Biochemist: The target is a bacterial NAD(P)H-dependent oxidoreductase: MKITVLVGNPGAKSRTLALAQSLAEAIVSRLGLDDAAVQTIDLADHASELFDWGSATVSAFNTAVAGSDLVLVASPTYKAAYTGMLKAFLDRYDTNGLAGVIAIPVMTGGSPAHMLAPDTTLRPLLVELGASVPTRSLYVMTSQLDGMDAIFSQWLDANERALAGALRIPA

The starting nanobody, numbered sequentially, is: QVQLQESGGGLVQAGGSLRLSCAASGSIFSSYPMGWYRQAPGKQRELVAVIFGRRTTYADSVKGRFTISRDNAKNTVYLQMDSLRPEDTAVYYCNAINISRRTPDYWGQGTQVTVSS

Co-folded model of the target and the binder:
């Protein structure tokens, strides 16, 4: 099982990254995936290369995401949507470039007015690229980050059956 | 520590074929994307091919001519190079692409490929 956490926050080591990594740990624990290979791509570390179509580093990251079984795609909410940084990375794929990938859209934000941003903006982008998104997306306000374990538990209670089915995890 | 050892380089006529091998030691082989890079004299090192899981990516200059593959039982990555051209002449390097900031990238010593016209 190959799991990738992809984070499109302009600042490195962001709260969005910490949230997404914690969710990946919660998924691994809940689904009994202790043997899973989990890796993180923090796009802030590579911001200067995202528009270089010849970048070997970014091309390798595109391959790593597309070769994963599960990808958590995480972004802060900018202008009611995902960041331009995340879009620049994802624009490097052809249509269906994420075929065979199970994806979970994850967003952080400062307002409940944007709680549907992951489902209305990020999910459609991932589906256009051919990913399967079997769960509800996750939106967490930055004011709620101290309580994220309870949020993860409730989200997993609602979504673990669909996620396990999509990942073909035996009962 | 992880060690990478390339082999299979040599001199070949244009239109010929070579197969490069990269033997990896250590436990990170299956957890990291594996890549082949090349560096011609006076040029920057460039990506040739990457493999991770069921996905591969190729540089445009080699698509249709080169094939990357892996044998997980042997911890080995291969680069099958067909229809070789003089412009493919370079030192070819294997790399375990570390996308984590916690460990360094691992490179092999390289293997020379020379394609004569």
């Amino acid at each position: 099982m190959k799991i990738t956490v992809l984070v499109g926050n302009p600042g490195a080591k962001s709260r969005t990254l910490a949230l997404a990594q914690s969710l990946a740990e919660a998924i691994v624990s809940r689904l009994g995936l202790d043997d899973a290979a989990v890796q993180t791509i923090d796009l802030a570390d590579h911001a200067s290369e995202l528009f270089d179509w010849g970048s070997a580093t970014v091309s390798a990251f595109n391959t790593a995401v597309a070769g994963s079984d599960l990808v958590l795609v995480a972004s802060p909410t900018y202008k009611a949507a995902y960041t331009g940084m995340l879009k620049a990375f994802l624009d490097r794929y052809d249509t269906n470039g994420l075929a065979g990938v199970i994806a979970i859209p994850v967003m952080t934000g400062g307002s409940p007015a944007h709680m549907l941003a992951p489902d209305t903006t990020l999910r459609p982008l991932l589906v256009e690229l051919g990913a399967s998104v079997p769960t509800r997306s996750l939106y967490v306000m930055t004011s709620q980050l101290d309580g994220m374990d309870a949020i993860f538990s409730q989200w997993l209670d609602a979504n673990e059956r669909a996620l396990a089915g999509a990942l073909r995890i035996p009962a | 520590q992880v060690q990478l050892q390339e082999s299979g380089g040599g001199l070949v006529q244009a239109g010929g074929s070579l197969r490069l091998s990269c033997a990896a030691s250590g436990s990170i082989f299956s957890s990291y994307p594996m890549g082949w890079y090349r560096q011609a004299p006076g040029k920057q090192r460039e990506l040739v091919a990457v493999i991770f899981g069921r996905r591969t990516t190729y540089a445009d200059s080699v698509k249709g001519r080169f094939t990357i593959s892996r044998d997980n039982a042997k911890n080995t990555v291969y680069l099958q190079m067909d229809s070789l051209r003089p412009e493919d002449t370079a030192v070819y390097y294997c790399n375990a692409i570390n996308i984590s900031r916690r460990t360094p990238d691992y490179w092999g010593q390289g293997t020379q490929v020379t394609v004569s016209s």

Structural biologist: All structures and effects discussed here are a model's predictions, unverified by measurement.

Biochemist: What do Ser31→Gln in CDR1, Ile51→Arg in CDR2 and Arg101→Tyr in CDR3 do?

Structural biologist: Together they are predicted to weaken binding. Originally Arg101 rests against target Asp45, Ser31 grazes the target and Ile51 makes no lasting contact. The variant has no reliable placement, so the cause is unclear.

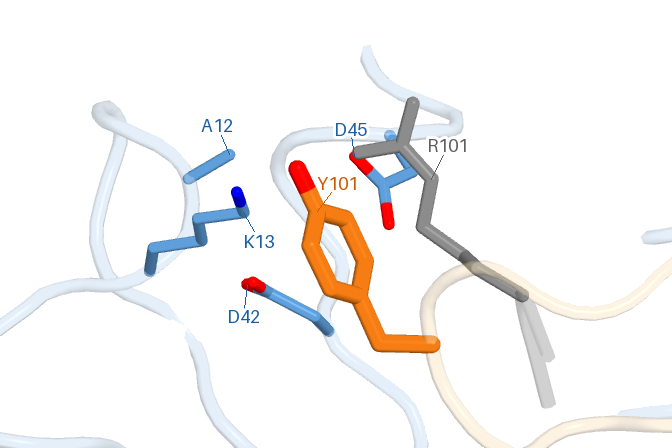
Arg101→Tyr near target Lys13, Asp42 and Asp45, with old side chain gray, new orange and target blue. The close-ups each come from a single predicted structure, whose polar contacts are dashed; the text goes by what most predictions agree on, which may be fewer bonds.

Biochemist: And Arg54→Lys in CDR2?

Structural biologist: Predicted affinity is about unchanged, so arginine stays. It forms a salt bridge with target Asp69 and hydrogen bonds to the backbone of target Ser68 and Gly100. Lysine holds none of these, suggesting they contribute less than they appear to.

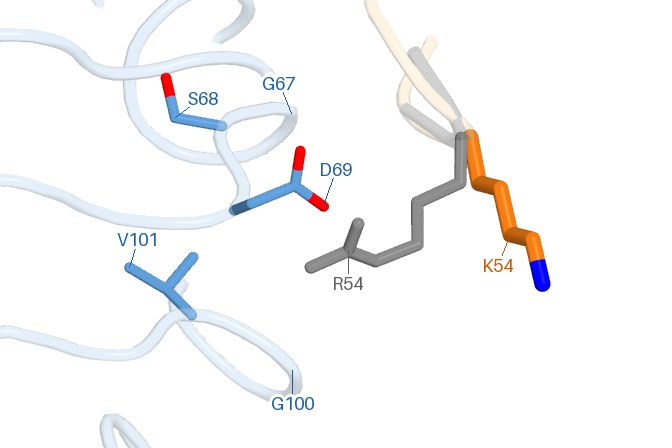
Arg54→Lys beside target Ser68, Asp69 and Gly100.

Biochemist: What about Gly53→Pro with Arg55→Lys, also in CDR2?

Structural biologist: The pair is inferior by the score, and its position on the target is uncertain. Arg55 hydrogen-bonds to the backbone of target Ala66, Gly97 and Ala99, while Gly53 brushes target Lys2 and Gly67. Lysine may not reproduce those bonds, or proline may strain the loop.

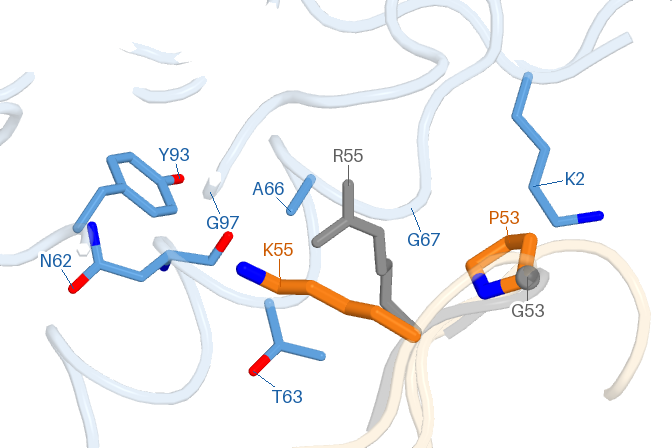
Gly53→Pro and Arg55→Lys overlaid on the earlier pose, near target Lys2, Ala66 and Gly67.

Biochemist: And Arg55→Gln alone?

Structural biologist: It is expected to reduce affinity. No dependable pose emerges, but glutamine may lose arginine's backbone bonds with nothing to compensate.

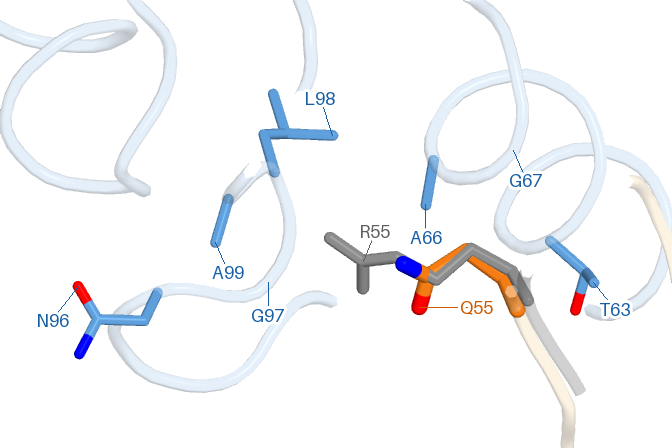
Arg55→Gln near target Ala66, Gly97 and Ala99.

Biochemist: How does Ile97→Arg in CDR3 fare?

Structural biologist: Predicted affinity is lower, with no convincing placement. Ile97 lies against Ala60 on a target helix, a nonpolar spot that probably accommodates a long, charged side chain poorly.

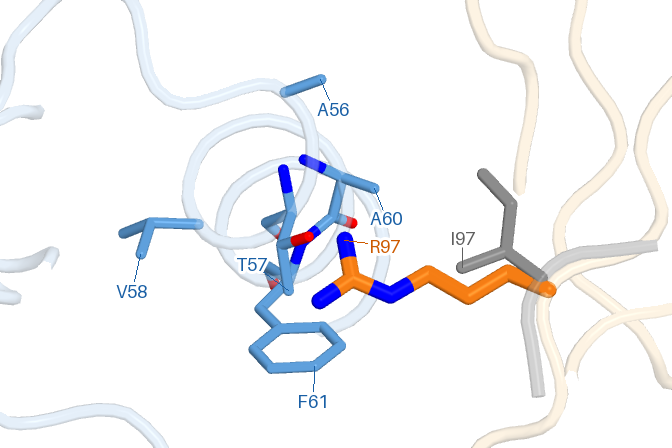
Ile97→Arg overlaid on the earlier pose, near target Ala60 and Phe61.

Biochemist: Next, Val50→Leu and Arg55→Leu?

Structural biologist: These are predicted to weaken binding, and the pose is unresolved. Val50, in CDR2, sits against target Ala60 and Thr63. A larger residue might crowd them, but Leu55 also gives up arginine's hydrogen bonds.

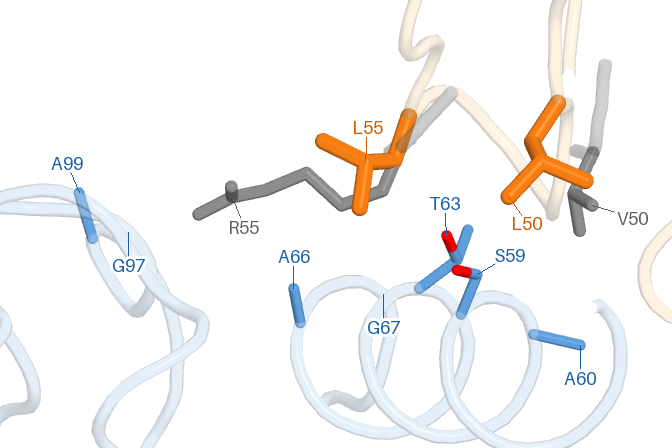
Val50→Leu and Arg55→Leu near target Ala60, Thr63 and Ala66.

Biochemist: What does Phe52→Tyr in CDR2 do?

Structural biologist: It is expected to enhance affinity and becomes the best design so far. The ring still covers target Lys2, Ala64 and Gly67 but leaves Gln39, which gains a hydrogen bond from the backbone of binder Ser31. The added hydroxyl may suit this partly polar patch.

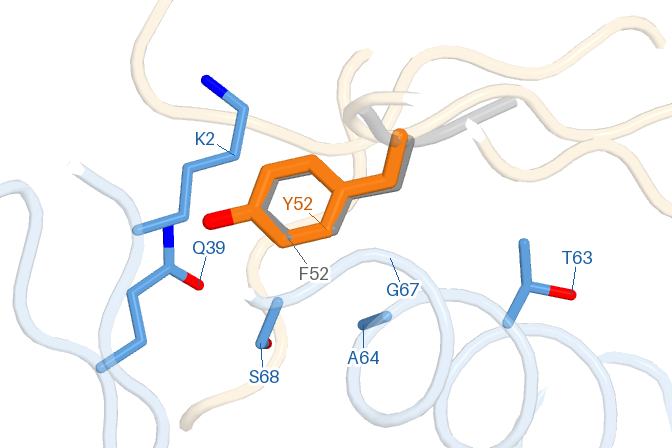
Phe52→Tyr among target Lys2, Gln39, Ala64 and Gly67.

Biochemist: From there, Tyr52→Phe, Gly53→Asp and Thr57→Tyr, all in CDR2?

Structural biologist: Predicted affinity is far lower, with no trustworthy pose. Besides undoing the last gain, this replaces binder Thr57, which hydrogen-bonds to target Thr63, with a bulky ring. Asp53 might also be repelled by target Asp69.

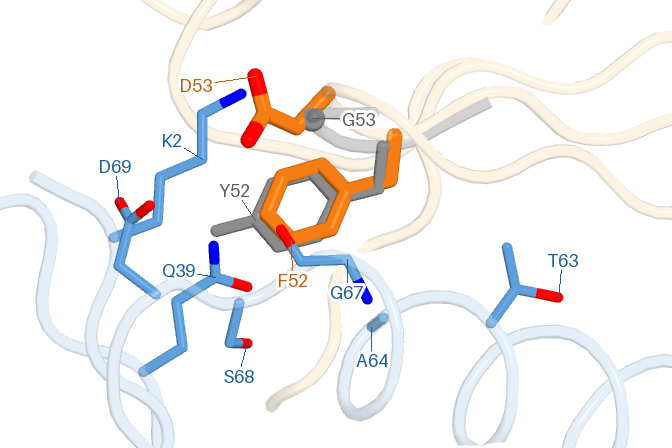
Tyr52→Phe and Gly53→Asp near target Lys2, Gly67 and Asp69.

Biochemist: And Tyr52→Arg with Gly53→Ala?

Structural biologist: That is far inferior by the score. The variant cannot be placed reliably, but removing the ring and bringing a positive charge toward target Lys2 is a plausible cause. Alanine's share is unknown.

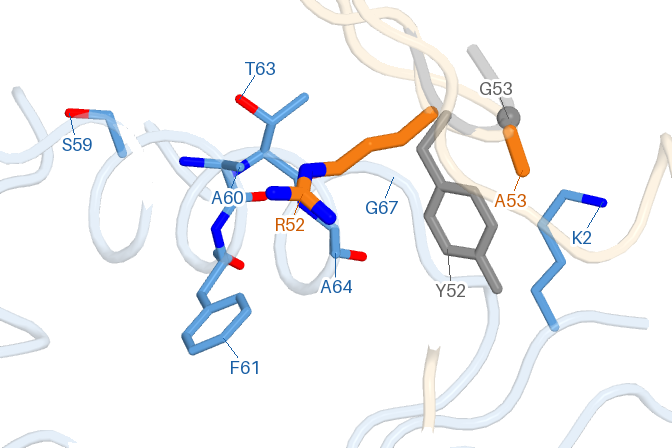
Tyr52→Arg and Gly53→Ala overlaid on the earlier pose, near target Lys2, Ala64 and Gly67.

Biochemist: What about Ser31→Arg and Tyr32→Asp in CDR1, with Ile97→Leu?

Structural biologist: The trio is expected to reduce affinity. Beforehand, Ser31 bonds to target Gln39, Tyr32 skims it and Ile97 meets target Ala60. With the new pose uncertain, the contacts single out no culprit.

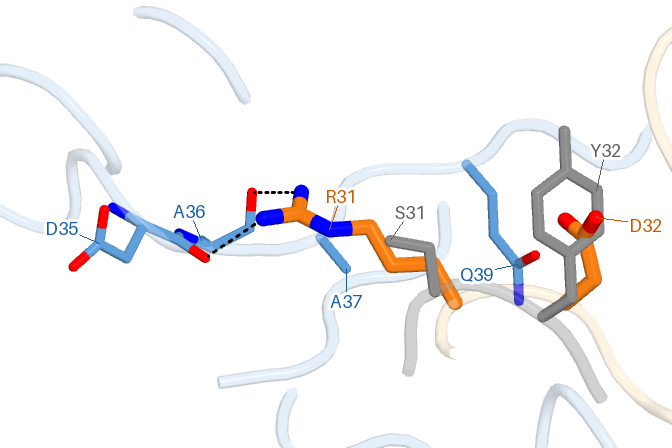
Ser31→Arg and Tyr32→Asp near target Ala37 and Gln39.

Biochemist: And Ser31→Asp with Ile99→Leu in CDR3?

Structural biologist: They are predicted to strengthen binding, and both carry forward. Asp31 keeps the backbone bond to target Gln39 and adds contact with Ala37. Leu99, like isoleucine, lies against target Gln39, Ile41, Phe61 and Ala64, a largely hydrophobic patch between strand and helix. Either mutation could account for the gain.

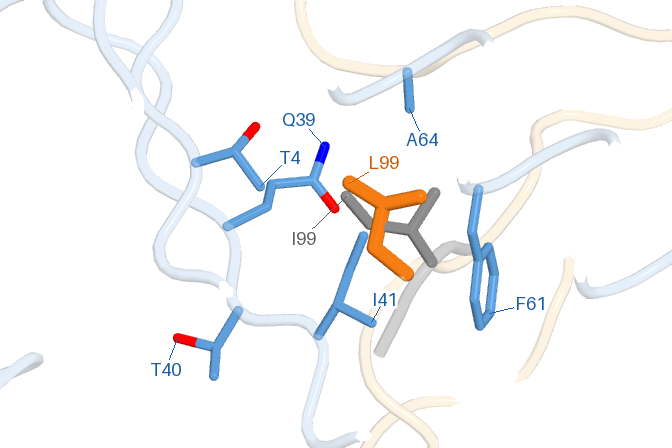
Ile99→Leu against target Gln39, Ile41, Phe61 and Ala64.

Biochemist: Now Pro33→Ile in CDR1, with Gly53→Asn and Arg55→Ala?

Structural biologist: Predicted affinity is higher, giving a new best design so far. Ile33 settles onto target Ala64, which proline only brushed and Leu99 now leaves. Asn53 meets target Lys2 and hydrogen-bonds to the Gly67 backbone. Ala55 gives up arginine's bonds and rests on target Thr63 and Ala66, so arginine is dispensable in this combination.

Elsewhere, Asp31 trades its bond to target Gln39 for a salt bridge with Lys2, Tyr52 hydrogen-bonds to Gln39, and framework Tyr37 reaches target Ala56. The credit belongs to the set.

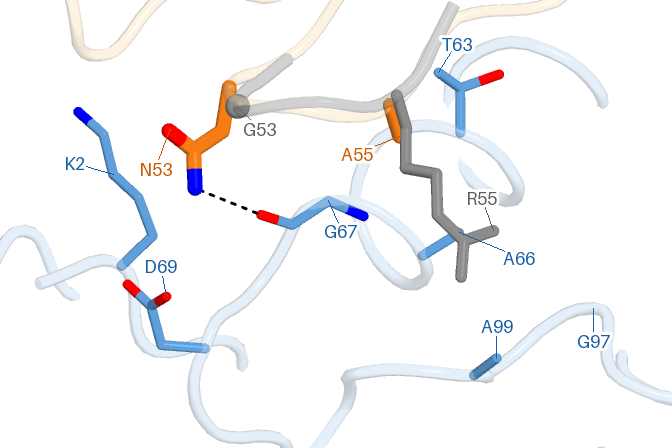
Gly53→Asn and Arg55→Ala near target Lys2, Thr63, Ala66 and Gly67.

Biochemist: What do Asp31→Phe and Tyr52→Phe do?

Structural biologist: They are predicted to weaken binding. Phe31 touches target Ala37 and bonds to Gln39 through its backbone, but the Lys2 salt bridge is gone. Phe52 keeps the ring contacts without the hydrogen bond to Gln39. Those two polar side-chain interactions probably outweigh the replacements.

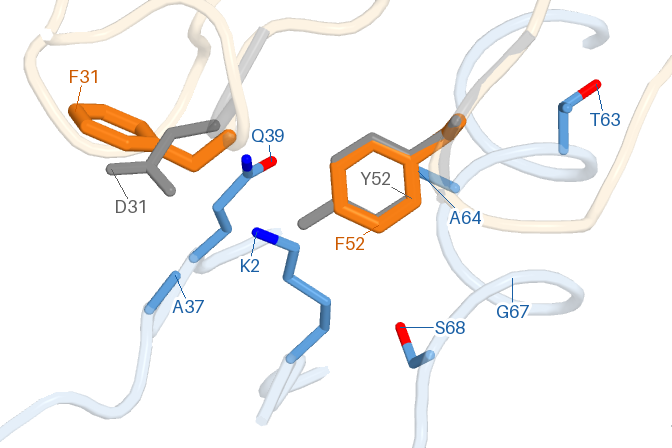
Asp31→Phe and Tyr52→Phe near target Lys2, Ala37 and Gln39.

Biochemist: And Ile97→Leu on its own?

Structural biologist: It is superior by the score and is kept. A faint contact with target Ala60 becomes a faint one with Phe61, which hardly explains the gain. Leucine's different branching may fit this nonpolar spot better.

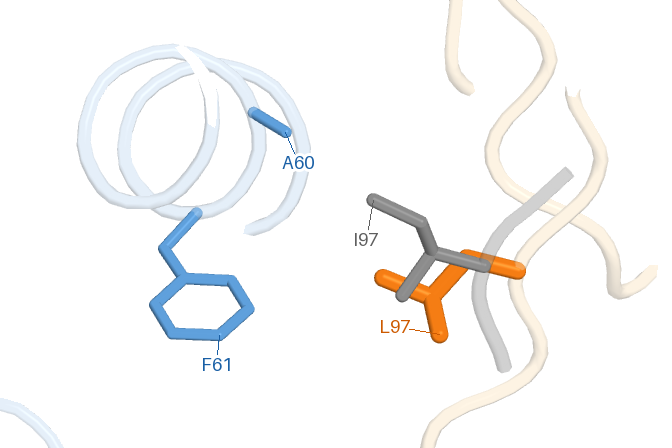
Ile97→Leu beside target Ala60 and Phe61.

Biochemist: What about Thr57→Asn with Thr103→Glu in CDR3?

Structural biologist: Expected affinity is much the same, and neither is adopted. Asn57 loses threonine's hydrogen bond to target Thr63 and only skims Ser59 and Thr63. Position 103 stays unengaged with either side chain.

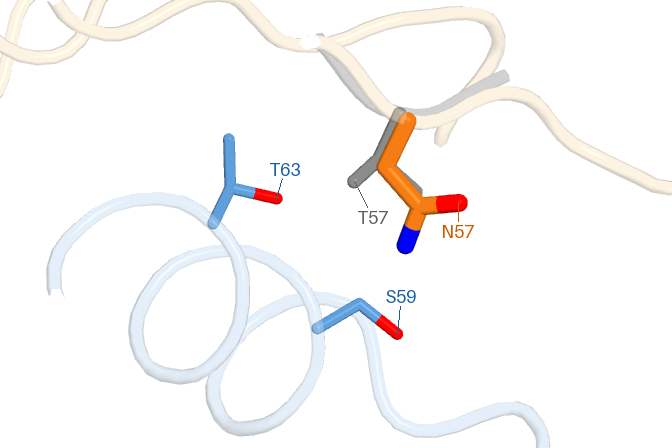
Thr57→Asn beside target Ser59 and Thr63.

Biochemist: And Thr57→Asn with Tyr32→Leu and, in CDR3, Ser100→Leu?

Structural biologist: This combination is expected to enhance affinity and carries forward. Ser100 touches only target Gln39, whereas Leu100 stretches along the strand over Ala37, Val38 and Gln39. Position 32 has no lasting contact either way, Asn57 again sits loosely, and Asn53 leaves target Lys2. The wider nonpolar coverage is a likely contributor, though it is not isolated.

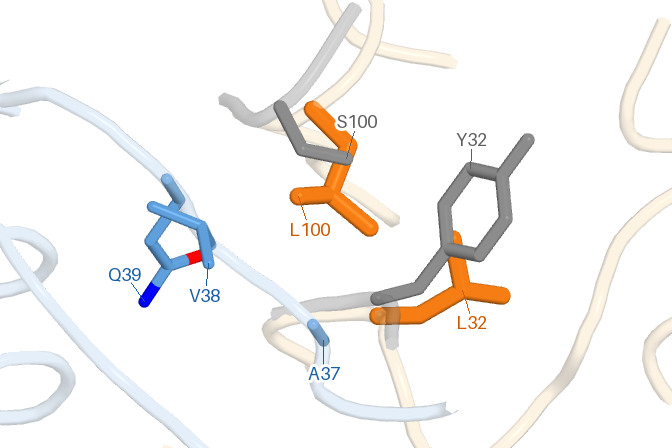
Ser100→Leu and Tyr32→Leu near target Ala37, Val38 and Gln39.

Biochemist: What do Thr103→Glu and Pro104→Lys in CDR3 do?

Structural biologist: Predicted affinity is higher, making this the best design so far. Neither old residue engages the target, nor does Lys104, but Glu103 now hydrogen-bonds to target His46. Leu97 settles onto target Phe61, Leu99 makes a backbone-to-backbone bond with target Thr40, and Asp31 touches Ala37, while Leu100 leaves Val38. Since Glu103 made no contact earlier, removing proline may let the loop adjust.

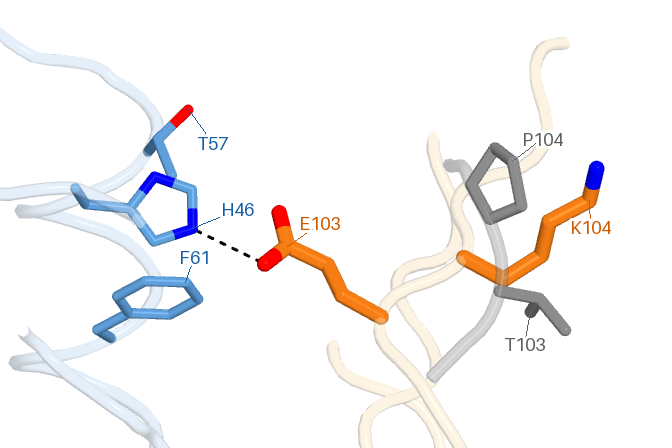
Thr103→Glu and Pro104→Lys near target His46 and Phe61, with the old binder overlaid on the new pose.

Biochemist: And Arg54→Thr, Ala55→Phe and Leu99→Gln?

Structural biologist: They are predicted to weaken binding greatly, leaving no credible pose. Threonine cannot form the salt bridge with target Asp69, phenylalanine adds bulk beside Ala66, and glutamine puts a polar group where leucine covers Ile41 and Phe61. Any of these could contribute.

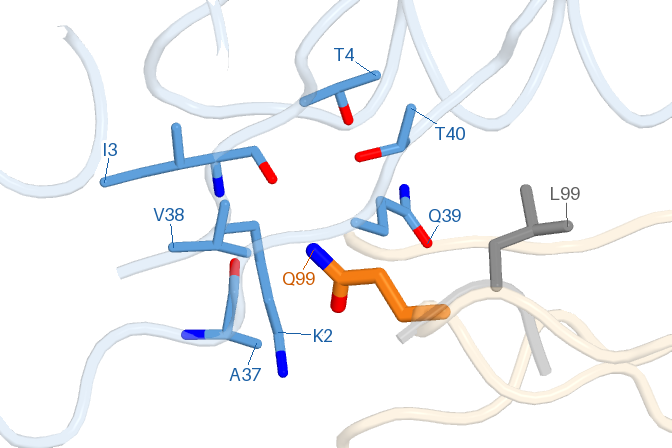
Leu99→Gln overlaid on the earlier pose, near target Val38, Gln39 and Thr40.

Biochemist: Which design is best overall?

Structural biologist: The one from the round that adds Glu103 and Lys104. Its interface is confidently modelled, and its predicted affinity is far higher than the starting nanobody's.

Its sequence is: QVQLQESGGGLVQAGGSLRLSCAASGSIFSDLIMGWYRQAPGKQRELVAVIYNRATNYADSVKGRFTISRDNAKNTVYLQMDSLRPEDTAVYYCNALNLLRREKDYWGQGTQVTVSS

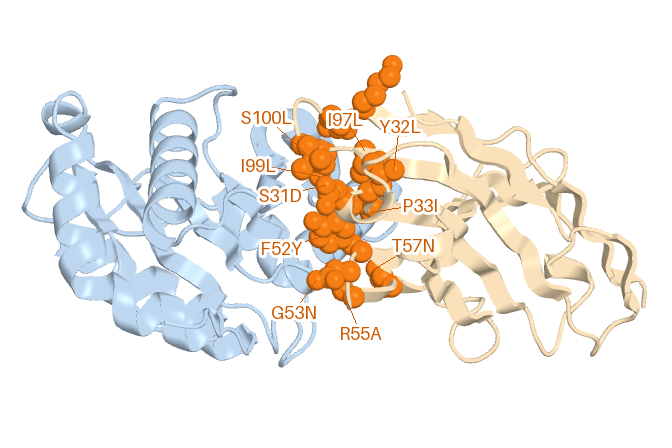
The final complex, with target pale blue, binder pale orange and side chains that differ from the start as orange spheres.

Biochemist: So what does this target want from a binder?

Structural biologist: The predictions favor nonpolar coverage of its helix and neighboring strand. Binder Leu97 and Leu99 cover target Phe61, with Leu99 also on Ile41, and Leu100 lies along Ala37 and Gln39. Binder Ile33, Val50 and a small Ala55 line the helix from Ala60 to Ala66, while framework Tyr37 and Leu47 meet Ala56.

Around that core, they favor matched polar groups: tyrosine at 52 for target Gln39, aspartate at 31 for Lys2, asparagine at 53 for the Gly67 backbone and glutamate at 103 for His46. Tyr52 and Leu97 have the clearest support, as each improves the design alone. Arg54 pairs with target Asp69, though lysine does about as well.

The predictions disfavor arginine at 97 and, in the starting design, glutamine at 55. More tentatively, because these come in combinations, they argue against arginine at 52, losing the acid at 31, bulky rings at 55 or 57, and a polar side chain at 99.